The starting design was a 63-residue helical minibinder modelled against a thiol:disulfide interchange protein from Oxalobacteraceae. All structures and binding changes described here were computed from predicted interfaces, and none was measured.

Target sequence: MFIKLSLPAALLGLALGGSVHAATPATPAKPLKPYADVEKAVAPLLGNVPIEKISPSKFGTLLEVVTPRGLIYTDKTGSFVLFDVTAIDTRTQENLTEQRNNELGKFEFADLPLKDAIKTVRGDGSRVIATFEDPNCGYCRKLIGELKKVDNLTVYTFLVPIMAADSAVKSAAILCSPDPAKTWVSHMTDNSPLPAATDCATPLERNAALYHKLRLNGTPAILFQSNTRTPGYIPAERIEARLAGGK

Starting design: MSLEERFERFLERHPEFFEIIREFFRENPDVFRAFARFYDDDLSEDDLVRRYAFRLWFRYFLD

Modelled complex:
Amino acid sequence: MFIKLSLPAALLGLALGGSVHAATPATPAKPLKPYADVEKAVAPLLGNVPIEKISPSKFGTLLEVVTPRGLIYTDKTGSFVLFDVTAIDTRTQENLTEQRNNELGKFEFADLPLKDAIKTVRGDGSRVIATFEDPNCGYCRKLIGELKKVDNLTVYTFLVPIMAADSAVKSAAILCSPDPAKTWVSHMTDNSPLPAATDCATPLERNAALYHKLRLNGTPAILFQSNTRTPGYIPAERIEARLAGGK
Amino acid sequence: MSLEERFERFLERHPEFFEIIREFFRENPDVFRAFARFYDDDLSEDDLVRRYAFRLWFRYFLD
Repeated sequence: MFIKLSLPAALLGLALGGSVHAATPATPAKPLKPYADVEKAVAPLLGNVPIEKISPSKFGTLLEVVTPRGLIYTDKTGSFVLFDVTAIDTRTQENLTEQRNNELGKFEFADLPLKDAIKTVRGDGSRVIATFEDPNCGYCRKLIGELKKVDNLTVYTFLVPIMAADSAVKSAAILCSPDPAKTWVSHMTDNSPLPAATDCATPLERNAALYHKLRLNGTPAILFQSNTRTPGYIPAERIEARLAGGK
Repeated sequence: MSLEERFERFLERHPEFFEIIREFFRENPDVFRAFARFYDDDLSEDDLVRRYAFRLWFRYFLD
């Protein structure tokens, strides 16, 4: 299997010679699999991750490749693949790829499986957020410090093992501890040691599936009762503004 | 098989995956430093390369 990149950026490929895809309209409306040649060219790079759809992107001439794990982009012939793309409209400064991920990852806060999250409560707990975090995440460590400044808050933290190979073992140690909320906060604020690996049942696989379903692209991710999310870390004053602007 | 064991087997089958990322970070030190800030740990170059490889693998190449 090739995982070769001929340019800097491990996720970015160069355009190599590839088949030019020329579509001739078929007058009887028999369905063809659109971009079948592009899909054939791109699929080997994705291993067992299926391609759900290929369509024109919202910007330029690139094609958008939707997978259950994320968005990738390619040219009209599938001669290169772009991973981890951020496309900014230069006129409006809008983040076009984030908008697209938000469309695909649309959610209802009320439907979140909160029983799979670690619950922490400050003050009367009357305001509620959910987060997706990883014990190896430095910005998650910063977020827990900022959340101490936000009173009357309930936080539901979904641990996801995305930042490092040992994230799953660390997360299981937290989740299987006698008091996961205390263990989580203590580890993230004080670097308190975690117990050795454990074999208790955890929601980590469900949390990872939910993370992908929501099209989240990093940690921390913060979800609000307004059914909106942040793409990453924001400081306490911005969290307060979001909570005040619409629960 | 644990997620960590699956990742290690992927790297064994594709040793070029790690080396491509390492070379990229060495040629692009600003990208390397930006990535390191996600971890707030004093990690070696090889540890950061491995973590980047894991994130790509988990996101795009799992199995």

Binder helix 4 supplied much of the interface. Its R51, F54, R55 and F58 lay along the target's P161–A165 loop, while Y60 and F61 met target F83. From helix 1, L3, E4 and F7 reached the same loop, and F38 and Y39, at the end of helix 3, sat against target N136, G138, Y139 and M163. Each step was compared with the parent sequence, the best design up to that point.

## Step 1: position 54

The helix 4 substitution F54->Y improved the modelled interface and was kept. Phenylalanine had rested against target I162, A164 and A165. Tyrosine preserved those contacts, added M163 and hydrogen-bonded to the P161 backbone, which plausibly suited a loop offering both nonpolar surface and exposed backbone. Binder F58 also reached target P161.

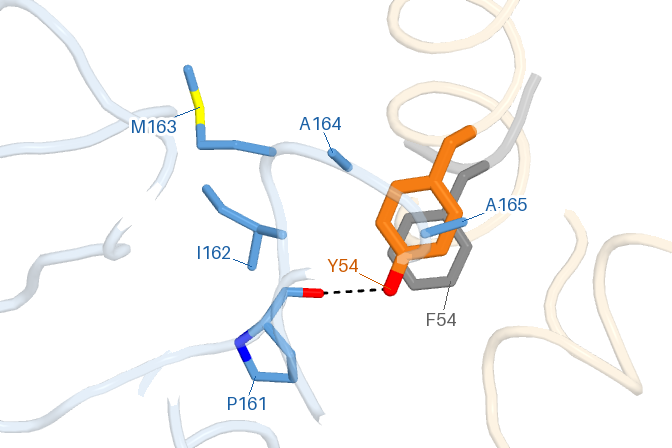
F54->Y beside target P161–A165, with the old side chain gray, the new one orange and target residues blue. The close-ups each come from a single predicted structure, whose polar contacts are dashed; the description keeps to bonds found in a majority of the models.

## Step 2: positions 14 and 60

H14->F/Y60->I was predicted to bind worse and was discarded. Loop residue 14 lost touch with target M1 and I3. In helix 4, isoleucine retained target F83 but lacked the tyrosine's I72 contact and its hydrogen bond to the D84 backbone. The binder moved and its F61 left target F83, although neither substitution could be blamed individually.

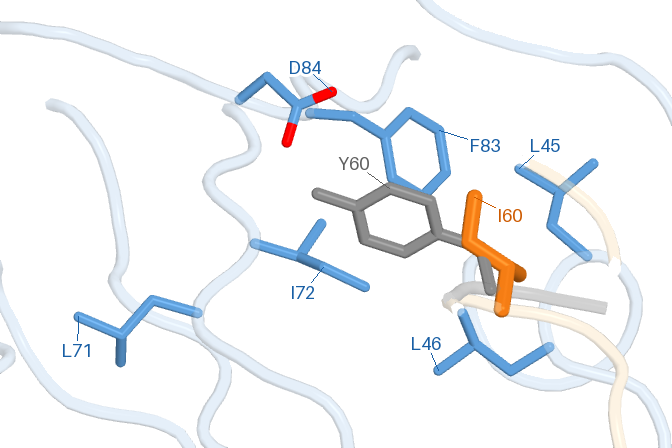
Y60->I with target I72, F83 and D84.

## Step 3: position 7

With F7->M in helix 1, the modelled interface deteriorated, so the parent sequence stood. The ring had leaned on target A165, which methionine only grazed. The flexible chain may have filled this space less well, and a new contact between binder F61 and target L45 did not compensate.

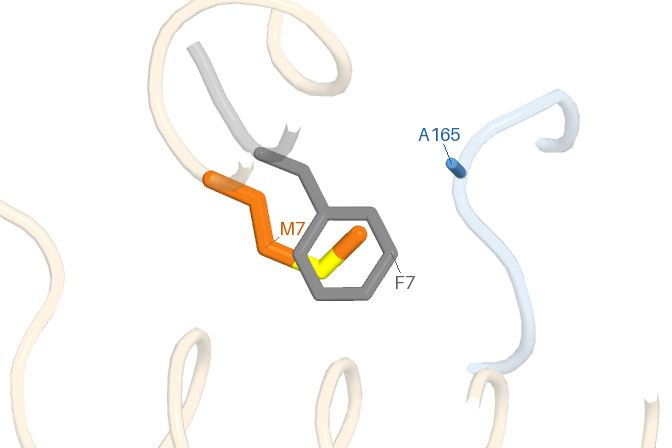
F7->M next to target A165.

## Step 4: position 58

F58->L, in helix 4, was predicted to impair binding and was dropped. Phenylalanine had spanned target P161, I162 and H212, whereas leucine reached only I162, though binder D40 gained target G138. The smaller side chain was probably too short to bridge the target's loop and neighboring helix.

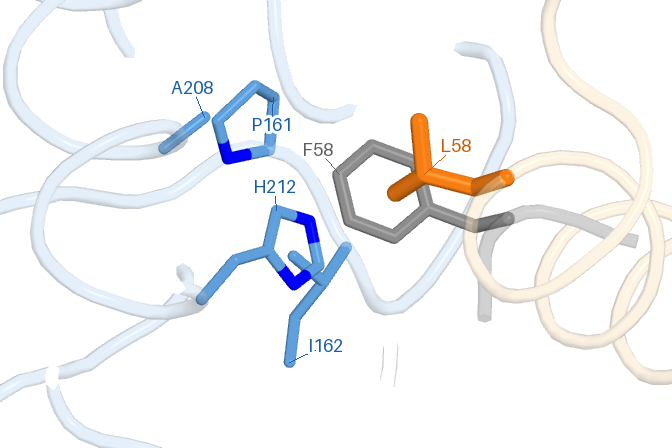
F58->L among target P161, I162, A208 and H212.

## Step 5: position 3

L3->F, in helix 1, was predicted to bind better and entered the parent sequence. Leucine had touched only target P161, but the ring extended to A168, L204, E205 and A208, apparently filling a largely nonpolar hollow. As the binder resettled, its R6 formed a salt bridge with target E205 and its F58 gained A208 and Y211. Binder F7 and L62 left target A165 and R69, respectively.

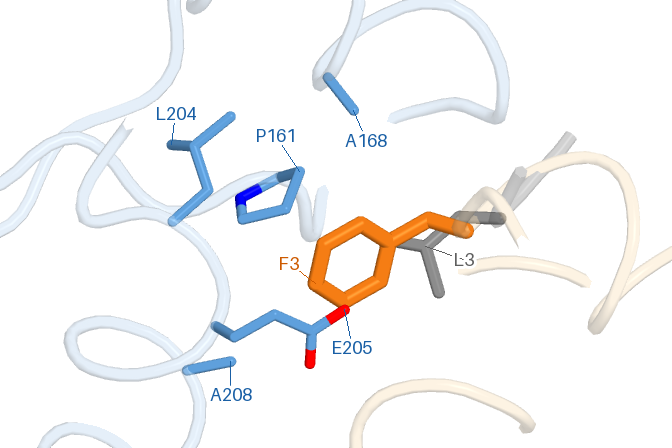
L3->F with target P161, A168, L204, E205 and A208.

## Step 6: positions 6 and 58

R6->L/F58->L was predicted to bind far worse and was rejected. The variant could not be placed reliably, so its contacts were unknown. Leucine could neither form R6's salt bridge to target E205 nor, presumably, match F58's reach from target P161 to H212. F58->L had already been unfavorable alone, but the share due to R6->L remained unresolved.

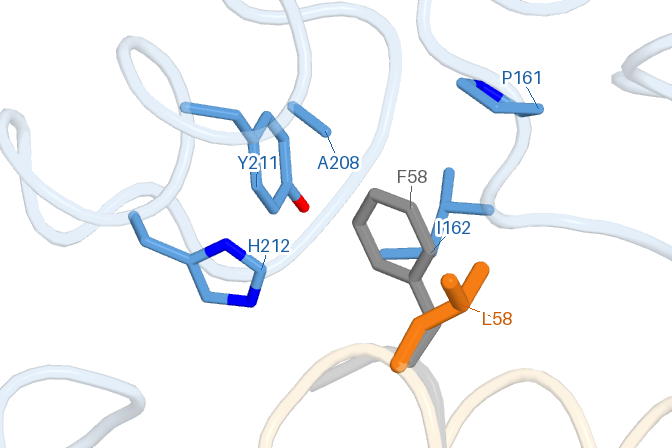
F58->L near target P161, I162, A208, Y211 and H212, with the variant laid onto the earlier design's pose.

## Step 7: positions 40 and 59

D40->E/R59->H left predicted binding essentially unchanged and was not adopted. In the loop, glutamate maintained the salt bridge to target R141 and added G138. In helix 4, histidine gave up arginine's salt bridge to target D84 and its contacts with I162 and N217, instead touching and hydrogen-bonding to Y211. These gains and losses may have balanced.

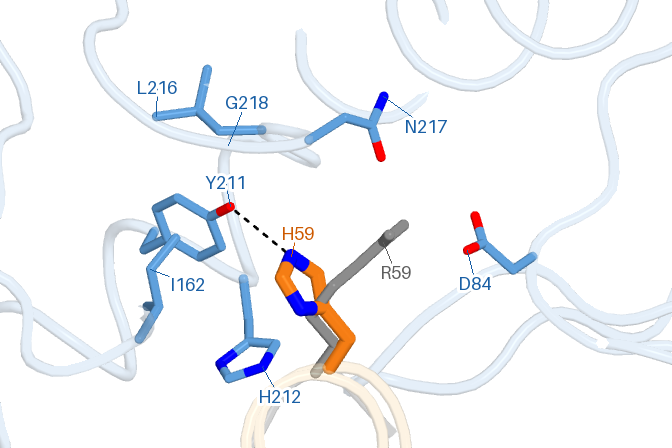
R59->H among target D84, I162, Y211 and N217.

## Step 8: positions 51 and 54

The helix 4 pair R51->H/Y54->F was predicted to bind about as well as the parent sequence, which was retained. Histidine touched target A164 as arginine had, while phenylalanine lost target M163 and P161, including the hydrogen bond. The contacts did not explain why reversing step 1 carried no evident cost here.

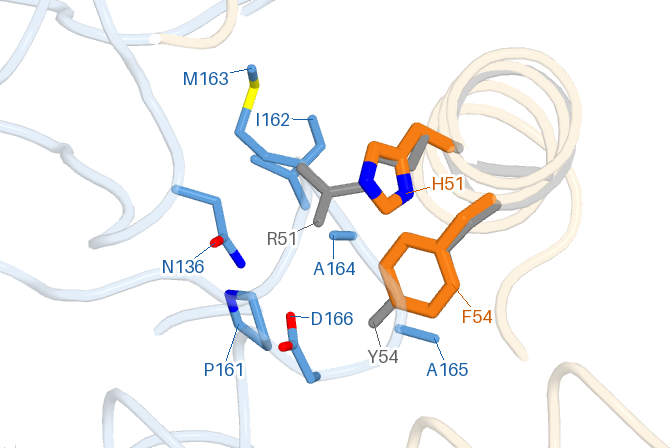
R51->H/Y54->F along target P161–A165.

## Step 9: positions 32 and 62

The modelled interface improved with F32->R/L62->M, and both were carried forward. Helix 3 residue 32 had no lasting target contact in either form. In the terminal loop, methionine reproduced leucine's contact with target H212 and its backbone hydrogen bond to R69. Binder F61 gained target L45, but the contacts offered no clear explanation or way to divide the credit.

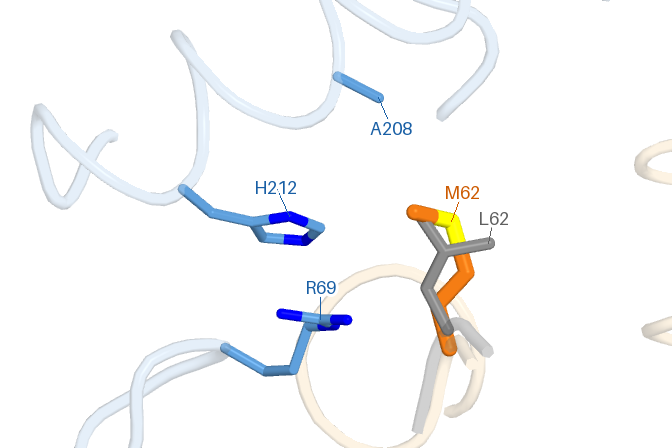
L62->M with target R69, A208 and H212.

## Step 10: positions 38 and 60

F38->N/Y60->P was predicted to impair binding severely and was abandoned. Asparagine in helix 3 kept the backbone hydrogen bond to target G138 but lost Y139. Proline touched target R69 in place of tyrosine's G70, I72, F83 and D84. The binder shifted, rearranging the contacts of its L56, F58 and R59. Proline, which cannot donate a backbone hydrogen bond, may have distorted helix 4, though it was not tested alone.

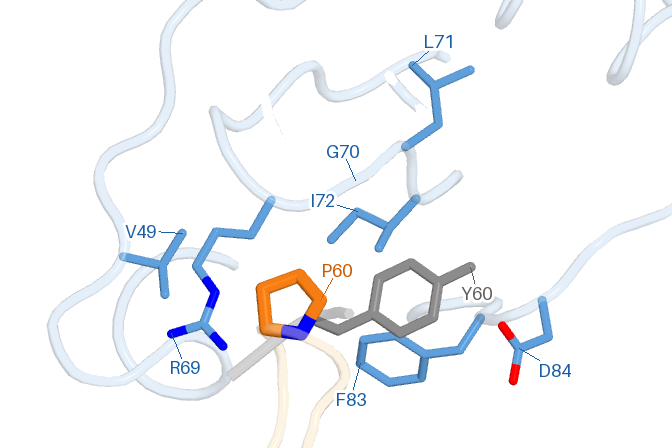
Y60->P with target R69, G70, I72, F83 and D84.

## Step 11: position 51

R51->K, in helix 4, made little difference to predicted binding and was not kept. Both long, positively charged side chains lay against target A164, suggesting that this contact did not need arginine's guanidinium group.

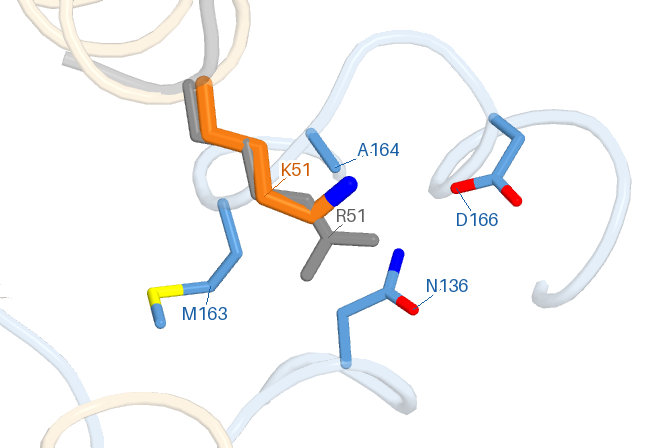
R51->K near target M163, A164 and D166.

## Step 12: position 61

After F61->W in helix 4, the modelled interface was about as good as before, and phenylalanine stayed. It had contacted target L45, L46 and F83. Tryptophan kept the latter pair and hydrogen-bonded to the L45 backbone, but binder L56 and R59 lost target F83 and I162, respectively, perhaps offsetting any gain.

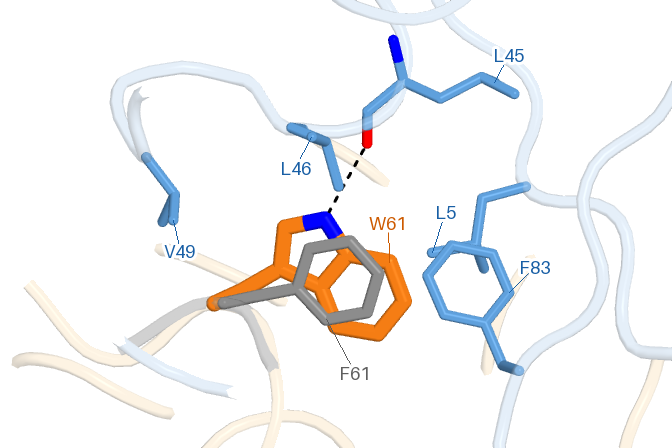
F61->W against target L45, L46 and F83.

## Step 13: position 59

R59->F was predicted to be roughly neutral and was not adopted. This helix 4 position lost its salt bridge to target D84 and its hydrogen bond to N217, but the ring lay against I162, Y211 and N217. Binder F7 also regained target A165. Nonpolar contact apparently could stand in for the polar interactions.

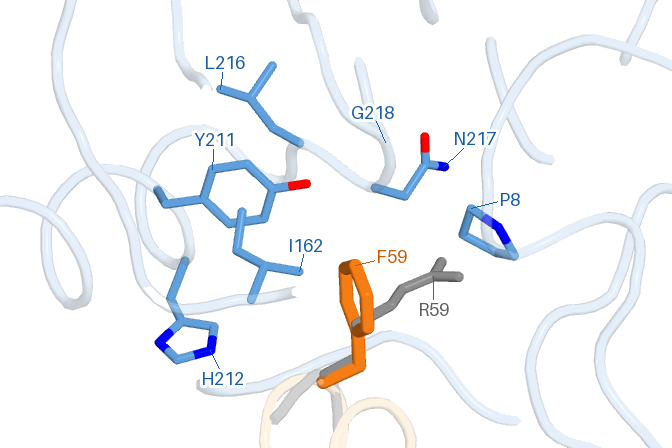
R59->F among target I162, Y211 and N217.

## Step 14: positions 17 and 38

F17->L/F38->L was predicted to improve binding and became the parent sequence. Residue 17, in helix 2, lost its contact with target I3. Residue 38, in helix 3, lost target Y139 while keeping the backbone hydrogen bond to G138. These losses did not account for the improvement, and neither substitution was tested separately.

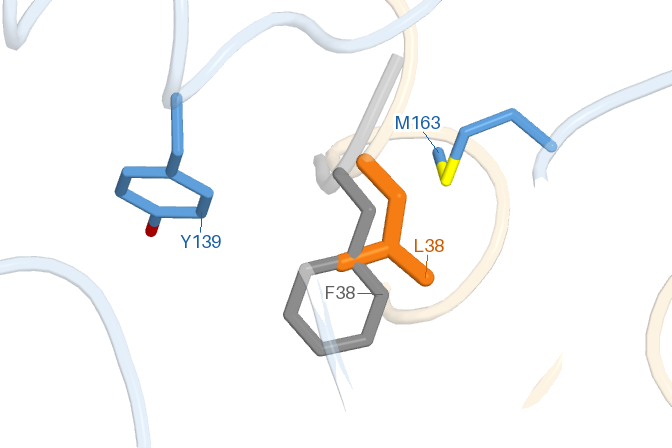
F38->L near target Y139 and M163.

## Step 15: position 55

The modelled interface deteriorated with R55->F in helix 4, and arginine was retained. It had lain along target M163, whereas phenylalanine merely brushed I162. Binder L56, Y60 and F61 also lost target F83, G70 and L45, respectively, suggesting that the rigid ring disturbed the seating of the helix.

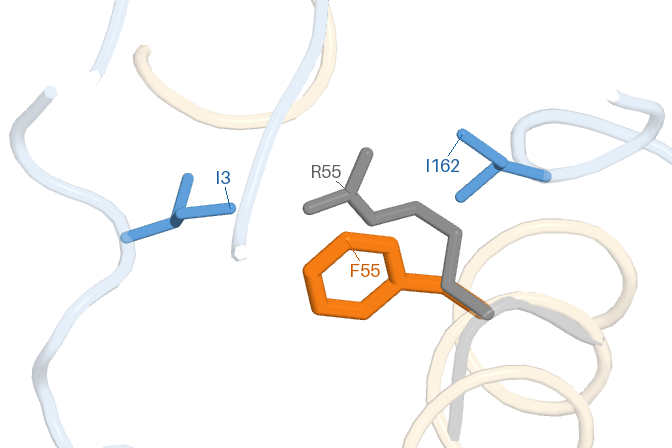
R55->F near target I3 and I162, with the old binder laid onto the new pose.

## Step 16: position 51

R51->K, repeated in the newer parent sequence, again left predicted binding about level and was set aside. Lysine preserved the contact between helix 4 and target A164, consistent with a tolerant position.

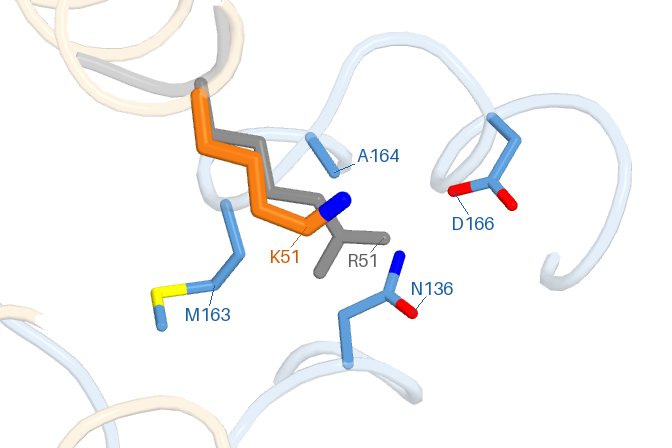
R51->K beside target M163, A164 and D166.

## Step 17: positions 54 and 61

Y54->W/F61->G, both in helix 4, was predicted to bind worse and was discarded. Tryptophan hydrogen-bonded to the backbone of target P161 and A164 but no longer rested on P161 or M163. Glycine, lacking a side chain, surrendered target L45, L46 and F83. The binder moved, and its E4, Y39 and R55 lost target A165, N136 and M163, respectively. Vacating the hydrophobic patch was a plausible cause, though the two effects were not separated.

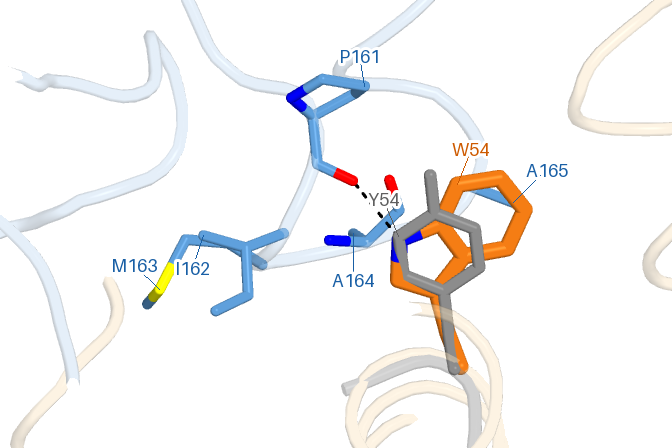
Y54->W along target P161–A165.

## Final design and target preferences

The best design came from step 14 and carried L3->F/F17->L/F32->R/F38->L/F54->Y/L62->M. It was predicted to bind far better than the start, with a confidently modelled interface.

Final design: MSFEERFERFLERHPELFEIIREFFRENPDVRRAFARLYDDDLSEDDLVRRYAYRLWFRYFMD

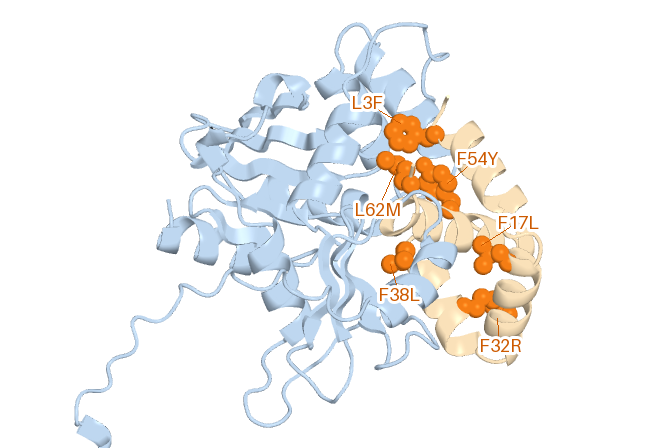
The final complex, with the target pale blue, the binder pale orange and side chains that differ from the start as orange spheres.

The predictions favored aromatic side chains around the target's P161–A165 loop: binder F3 and F58 bridging toward target A208, and Y54 along the loop, although its hydroxyl was not consistently needed. The favored designs also kept binder Y60 and an aromatic residue 61 on the hydrophobic patch around target F83, with R55 along target M163. Salt bridges from binder R6 and D40 to target E205 and R141 were present but never tested in isolation. Binder positions 51 and 59 tolerated alternatives, and position 38 needed no ring to hydrogen-bond to target G138.

The predictions argued against leucine at binder position 58, phenylalanine at 55 and, in the early pose, methionine at 7. On the weaker evidence of paired substitutions, they also disfavored isoleucine or proline at 60 and glycine at 61.